Researcher: The site on this dethiobiotin synthase mixes charged side chains, hydrophobic patches and exposed backbone across helices, strands and loops. How does a nanobody satisfy all three kinds of chemistry?

The target sequence is: MGKVLFVSGIDTDIGKSIATGYYAKHLMQQGYSVITQKMVQTGCQDISTDIIVHRKIQGIALTEEDRQGITCPYLFDYPCSPHLSARLQQTCIDEKTIEKSTALLAQNYDYVLLEGAGA

The starting nanobody is: QVQLVESGGGLVQAGGSLRLSCAASGRTFSSLNMGWFRQAQGKEREFVATIRSSSGSTYYTNSVKGRFTISRDDATNTVYLQMNSLKPEDTAIYYCAAADYGSSAALHFSDSVDYWGQGTQVTVSS

Modeller: Mainly through its CDR3 loop, with CDR2 alongside. Numbering is sequential along each chain, not an antibody scheme. Every structure and binding effect here is a computational prediction, not a measurement. Each trial modifies the best design so far, the reference.

Researcher: The first mutation is S to Q at position 104 in CDR3. The serine hydrogen-bonds to the backbone of target C72 and P73. Would the variant be predicted to bind better or worse?

Modeller: Better, so it becomes the reference. Glutamine keeps the backbone-to-backbone bond with target P73 and packs against G69, P73 and L75. Its longer side chain probably covers surface that serine leaves open.

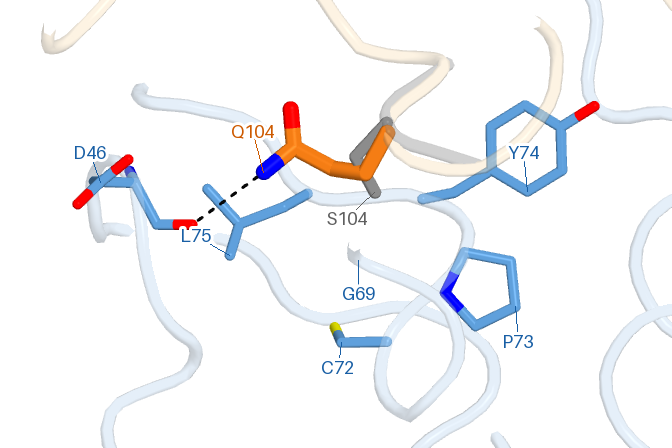
S to Q at position 104 near target G69, P73 and L75, with the old side chain gray, the new one orange and target residues blue. Throughout, dashed lines are the polar contacts of just the one model drawn; the text follows the consensus of the predictions, so the two can differ.

Researcher: Next come G to R at position 102 and F to L at position 109, both in CDR3. The glycine's backbone bonds to target L75 and T91, while the phenylalanine lies against target I70, K100, S101 and L104. Is predicted binding stronger or weaker?

Modeller: Much weaker, with no reliable bound structure. Arginine may crowd the backbone pairing, or leucine may underfill the ring's patch.

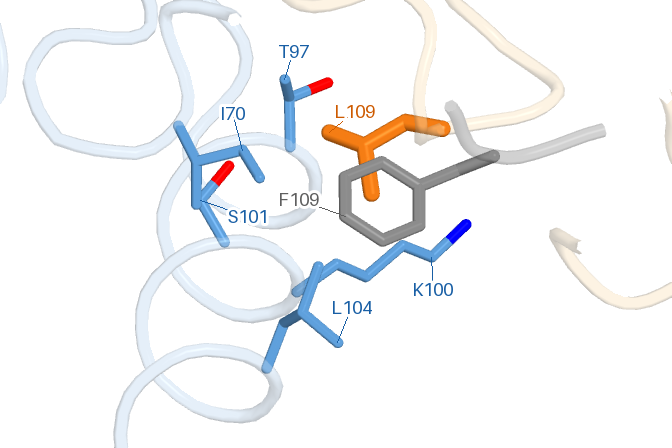
F to L at position 109, with target I70, K100, S101 and L104.

Researcher: Take R to Y at position 52 in CDR2, with G to A at position 102. The arginine forms a salt bridge with target D46 and bonds to the backbone of D46 and R67; the glycine holds target L75 and T91. How does predicted binding look?

Modeller: Very poor, and the binder's placement is uncertain. Even a methyl group may be too much at 102, although tyrosine could also be responsible.

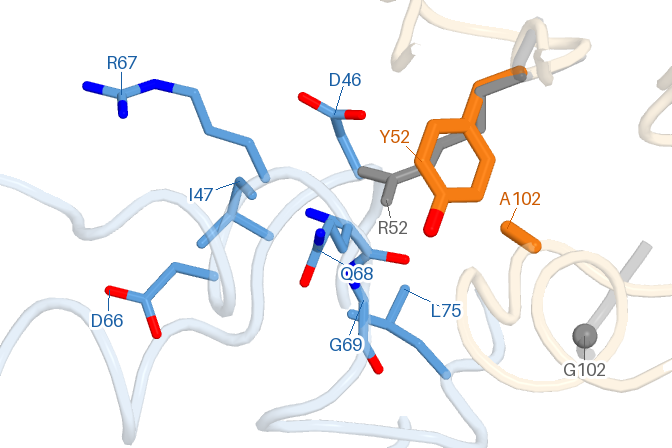
R to Y at position 52 and G to A at position 102, overlaid on the reference pose near target D46, R67 and L75.

Researcher: Hypothetically, would G to S at position 102, with D to Q at position 111, make binding worse or better? Besides the glycine's backbone bonds, this involves the CDR3 aspartate's salt bridge to target K100.

Modeller: Far worse, in the prediction, and no convincing complex emerges. Glutamine cannot form a salt bridge, and serine may distort the loop. Either could matter.

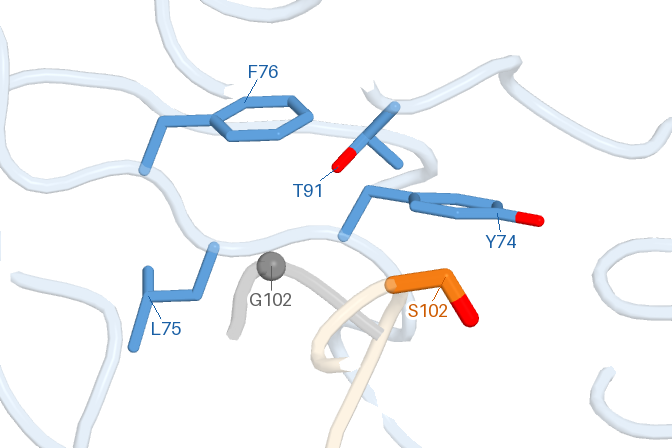
G to S at position 102, with target Y74, L75 and T91.

Researcher: Consider Y to D at position 59 in CDR2 and S to T at position 112 in CDR3. The tyrosine packs and hydrogen-bonds with target Q68; the serine bonds to target T97 and K100. Better or worse than the reference?

Modeller: Predicted binding is far worse, without a dependable pose. Aspartate removes a ring and puts negative charge near target E64, a plausible cause, though the pair isn't separated.

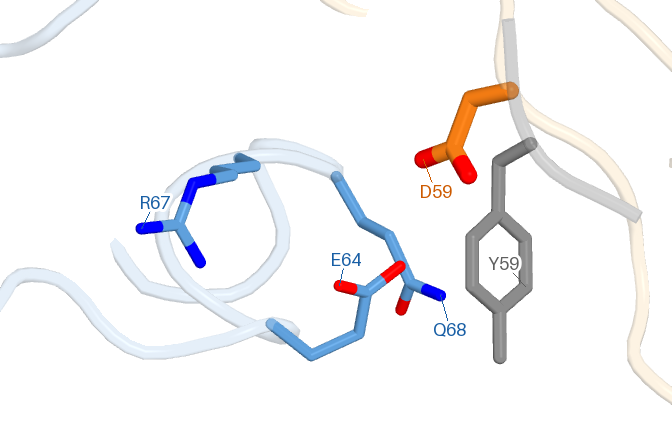
Y to D at position 59, with target E64, R67 and Q68.

Researcher: Now G to V at position 102, beside target L75 and T91, and S to V at position 112, beside target T97 and K100. Stronger or weaker?

Modeller: Much weaker, by prediction, with no trustworthy arrangement. Valine at 112 lacks a hydroxyl, but every replacement of binder G102 so far has fared badly. Glycine probably allows a close approach or an unusual backbone shape, though a second mutation accompanies each case.

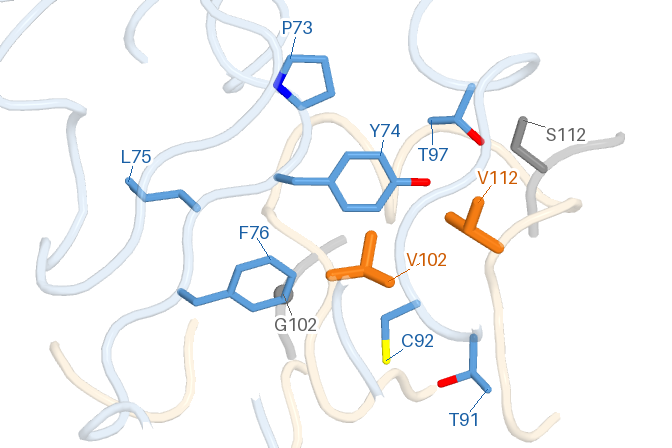
G to V at position 102 and S to V at position 112, with target L75, T91 and T97.

Researcher: How do A to W at position 105 and F to S at position 109 look? The CDR3 alanine touches target P73 and pairs with its backbone; the phenylalanine covers the patch around target I70 and L104.

Modeller: Very poor: modelled binding deteriorates sharply and the pose is unresolved. Tryptophan may not fit, while serine probably leaves hydrophobic surface uncovered.

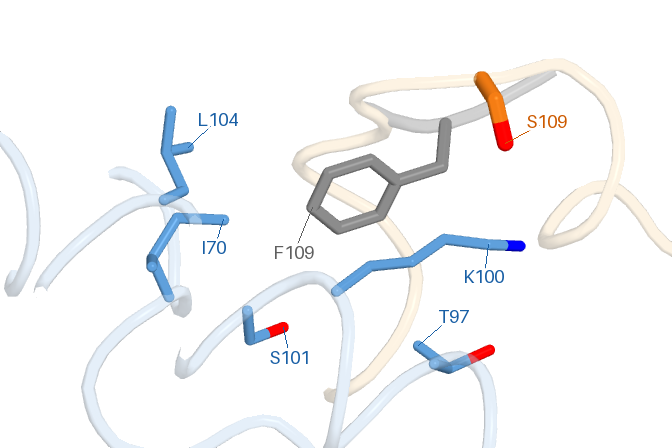
F to S at position 109, overlaid on the reference pose near target I70, K100 and L104.

Researcher: Would R to Q at position 52 alone make binding worse or better? That arginine engages target D46 and the R67 backbone.

Modeller: Neither, as predicted, so the reference stays. Glutamine only grazes target R67 and Q68, and binder S54 replaces S55 in bonding to target D46. The arginine's salt bridge seems dispensable, perhaps because water competes for it.

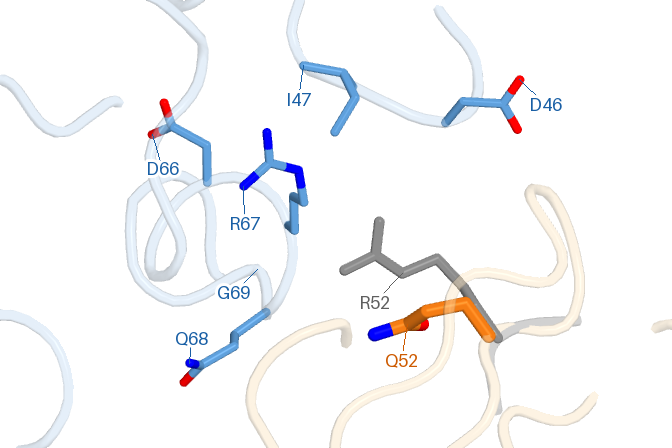
R to Q at position 52, with target D46, R67 and Q68.

Researcher: Next are H to Y at position 108 and S to T at position 112. The CDR3 histidine bonds to the target Q68 backbone and rests on Q68 and I70; the serine bonds to target T97 and K100. Would this bind better or worse?

Modeller: Better in the prediction, and both are carried forward. Tyrosine keeps histidine's contacts, while threonine trades the hydrogen bonds for packing on target K96 and T97. Binder Y59 shifts its bond to the target R67 backbone, R52 loses its salt bridge, and F109 leaves target I70. Fuller packing may explain the gain, but neither mutation can claim it alone. Threonine's acceptance also points to the aspartate at 59 in the earlier pair.

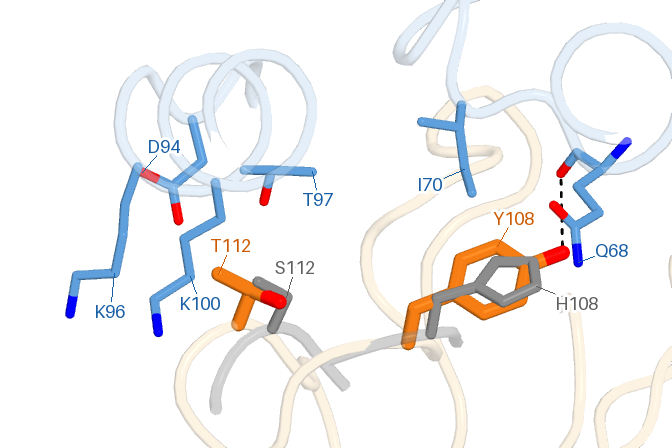
H to Y at position 108 and S to T at position 112, with target Q68, I70, K96 and T97.

Researcher: What about A to L at position 106, where the CDR3 alanine just brushes target T97? Stronger or weaker?

Modeller: Predicted binding is much weaker, with no credible docked structure. Light contact need not mean spare room: leucine may collide with the target or disrupt the loop's own fold.

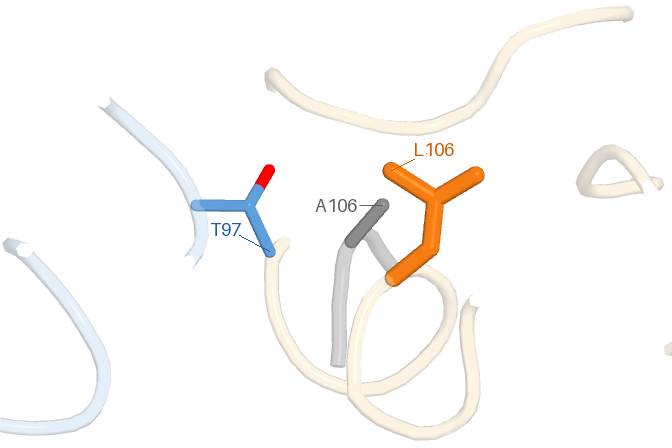
A to L at position 106, with target T97.

Researcher: Take Y to R at position 101 and D to K at position 114, both in CDR3. The tyrosine bonds to target D77 and lies against D77 and Q89; the aspartate has no lasting target contact. How does that look?

Modeller: Promising: predicted binding improves, and both join the reference. Arginine forms a salt bridge with target D77, while the lysine makes no steady contact. Binder D100 gains a bond to the target C92 backbone, and binder D111 a salt bridge to target K96. Better charge matching is plausible, but the two contributions aren't separable.

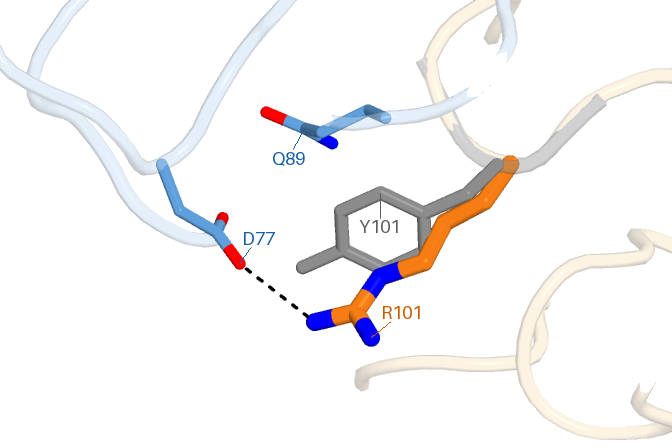
Y to R at position 101, with target D77 and Q89.

Researcher: In this reference, binder R52 bonds to the backbone of target R67 and Q68. Would R to Q at position 52 now make things worse or better?

Modeller: Neither better nor worse in the model, and arginine stays. Glutamine scarcely reaches target Q68, and CDR3 loses its bonds to target C92 and T91. Those bonds seem not to be decisive.

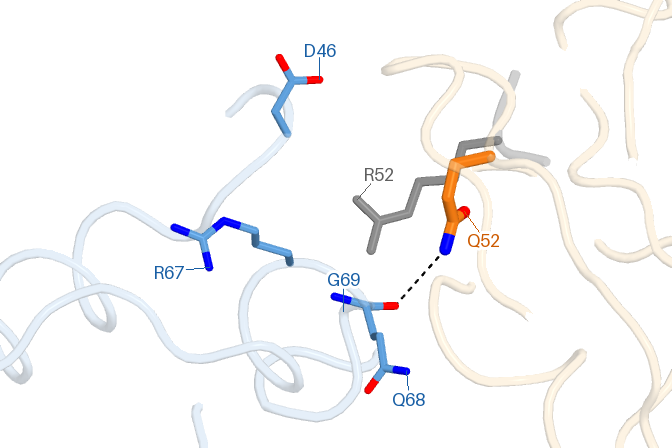
R to Q at position 52, with target R67 and Q68.

Researcher: Now Q to V at position 104 and V to P at position 113 in CDR3. The glutamine contacts target G69, P73 and L75 and bonds to the backbone of C72 and P73; the valine has no regular target partner. Better or worse than the reference?

Modeller: About the same predicted binding, so neither is kept. V104 preserves the packing and the backbone bond to target P73 but loses the C72 bond; proline makes no steady contact. Packing probably matters more here than the amide.

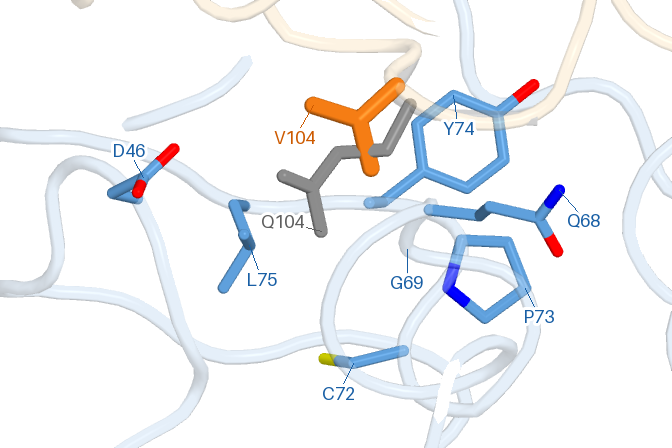
Q to V at position 104, with target G69, C72, P73 and L75.

Researcher: And Q to N at position 104 alone, from those same glutamine contacts? Stronger or weaker?

Modeller: Weaker, by prediction. Asparagine keeps both hydrogen bonds but no longer reaches target L75. Glutamine and valine both touch that leucine, whereas serine and asparagine don't, suggesting this hydrophobic contact makes the difference.

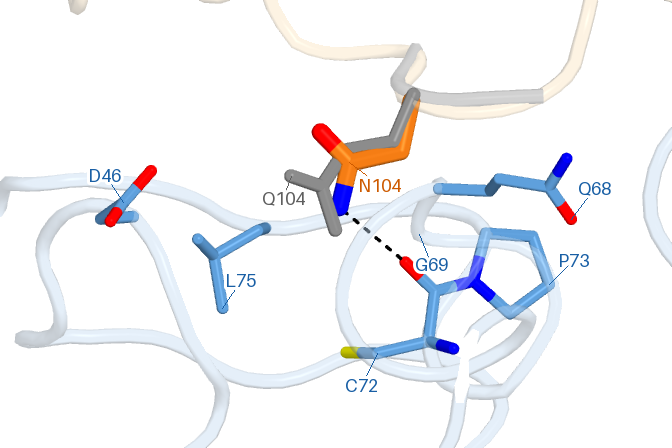
Q to N at position 104, with target C72, P73 and L75.

Researcher: How do R to G at position 52 and Y to D at position 108 look? The arginine bonds to the target R67 and Q68 backbone; the tyrosine bonds to Q68 and covers Q68 and I70.

Modeller: Very poor for predicted binding, with no well-defined complex. A charge beside hydrophobic target I70 is probably costly, and glycine may also loosen CDR2.

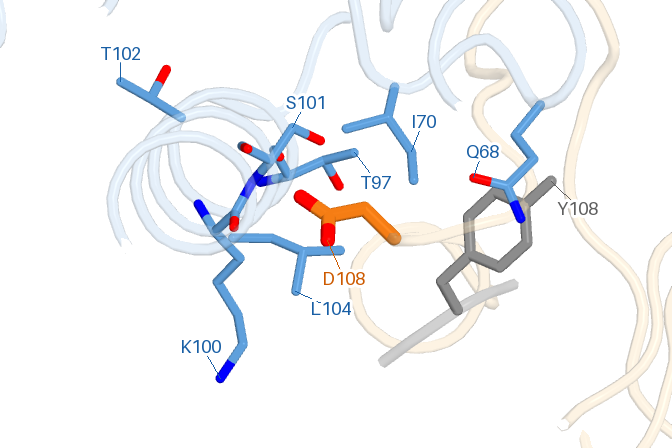
Y to D at position 108, overlaid on the reference pose near target Q68 and I70.

Researcher: Would R to E at position 27 in CDR1, with R to K at position 101, be worse or better? The first arginine skims target Q90; the second pairs with target D77.

Modeller: Neither; computed binding is similar and the reference stands. Glutamate makes no steady contact, and lysine loses the salt bridge, only brushing target Q89. The contacts don't explain the unchanged result, but that bridge appears nonessential.

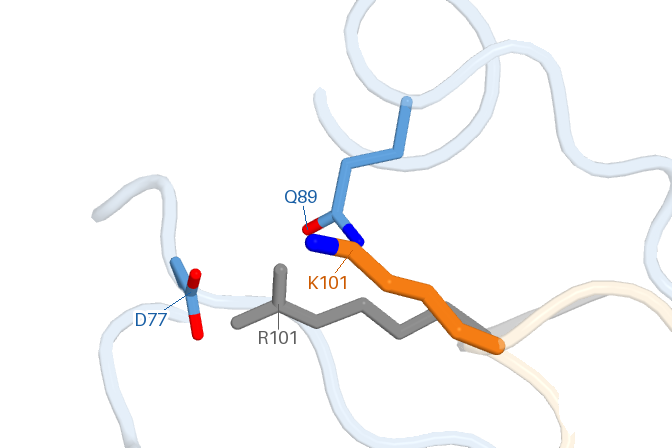
R to K at position 101, with target D77 and Q89.

Researcher: Consider R to H at position 27, by target Q90, and Y to L at position 108, where the ring engages target Q68 and I70. Better or worse than the reference?

Modeller: Worse, as modelled. Histidine still skims target Q90. Leucine keeps target I70 but loses both the packing and the bond with Q68, which is the likelier cause.

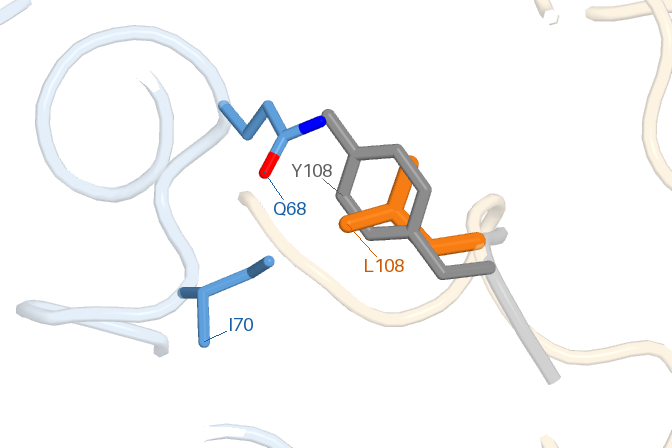
Y to L at position 108, with target Q68 and I70.

Researcher: Take Q to Y at position 104 and F to D at position 109. The glutamine sits against target G69, P73 and L75, the phenylalanine against target K100, S101 and L104. Stronger or weaker?

Modeller: Much weaker in the prediction. Tyrosine moves to target Q68 and loses the backbone pairing with P73. Aspartate forms a salt bridge with target K100 but abandons S101 and L104. One charge pair apparently cannot repay these combined losses.

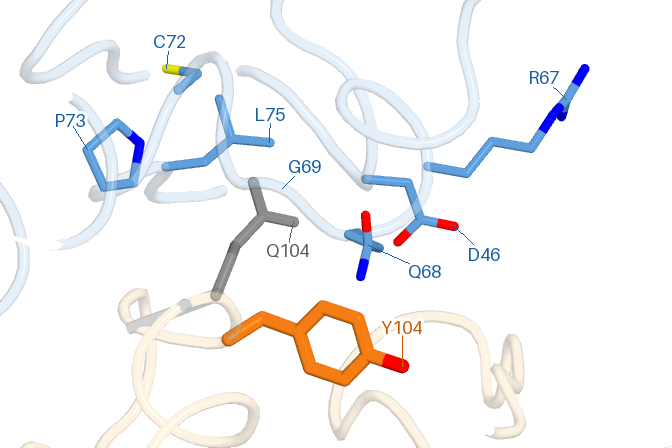
Q to Y at position 104, with target Q68, P73 and L75.

Researcher: Which design is best overall?

Modeller: The one carrying binder R101, Q104, Y108, T112 and K114. It is predicted to bind far better than the start, with moderate confidence in its interface.

Its sequence is: QVQLVESGGGLVQAGGSLRLSCAASGRTFSSLNMGWFRQAQGKEREFVATIRSSSGSTYYTNSVKGRFTISRDDATNTVYLQMNSLKPEDTAIYYCAAADRGSQAALYFSDTVKYWGQGTQVTVSS

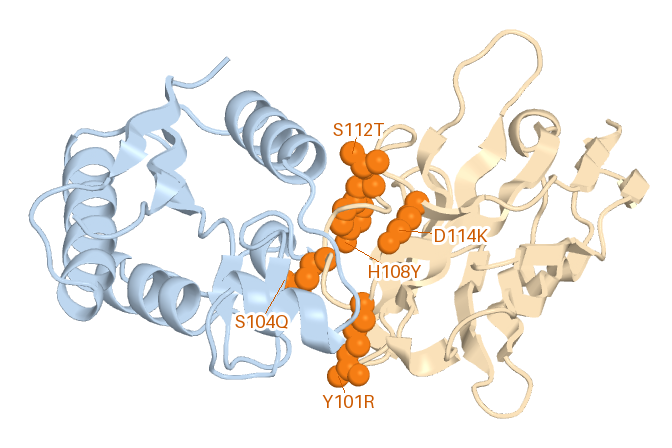
The final complex, with the target pale blue, the binder pale orange and side chains that differ from the start as orange spheres.

Researcher: So what does this target want from a binder?

Modeller: The predictions favor a CDR3 that pairs with the target backbone at P73 and L75, with glycine at binder position 102, small residues at 105 and 106, and a side chain at 104 that reaches target L75, such as glutamine or valine. They favor tyrosine at binder 108 against target Q68 and I70, phenylalanine at 109 against target K100, S101 and L104, and tyrosine at 59 against target R67 and Q68. Binder D111 and T112 suit the helix bearing target K96, T97 and K100. Binder 101 accepts arginine or lysine, and 52 arginine or glutamine.

They disfavor added bulk at 102, 105 and 106, and swapping the contacting rings for smaller or acidic residues. Much of that rests on paired mutations, so the clearest single warnings are leucine at 106 and asparagine at 104.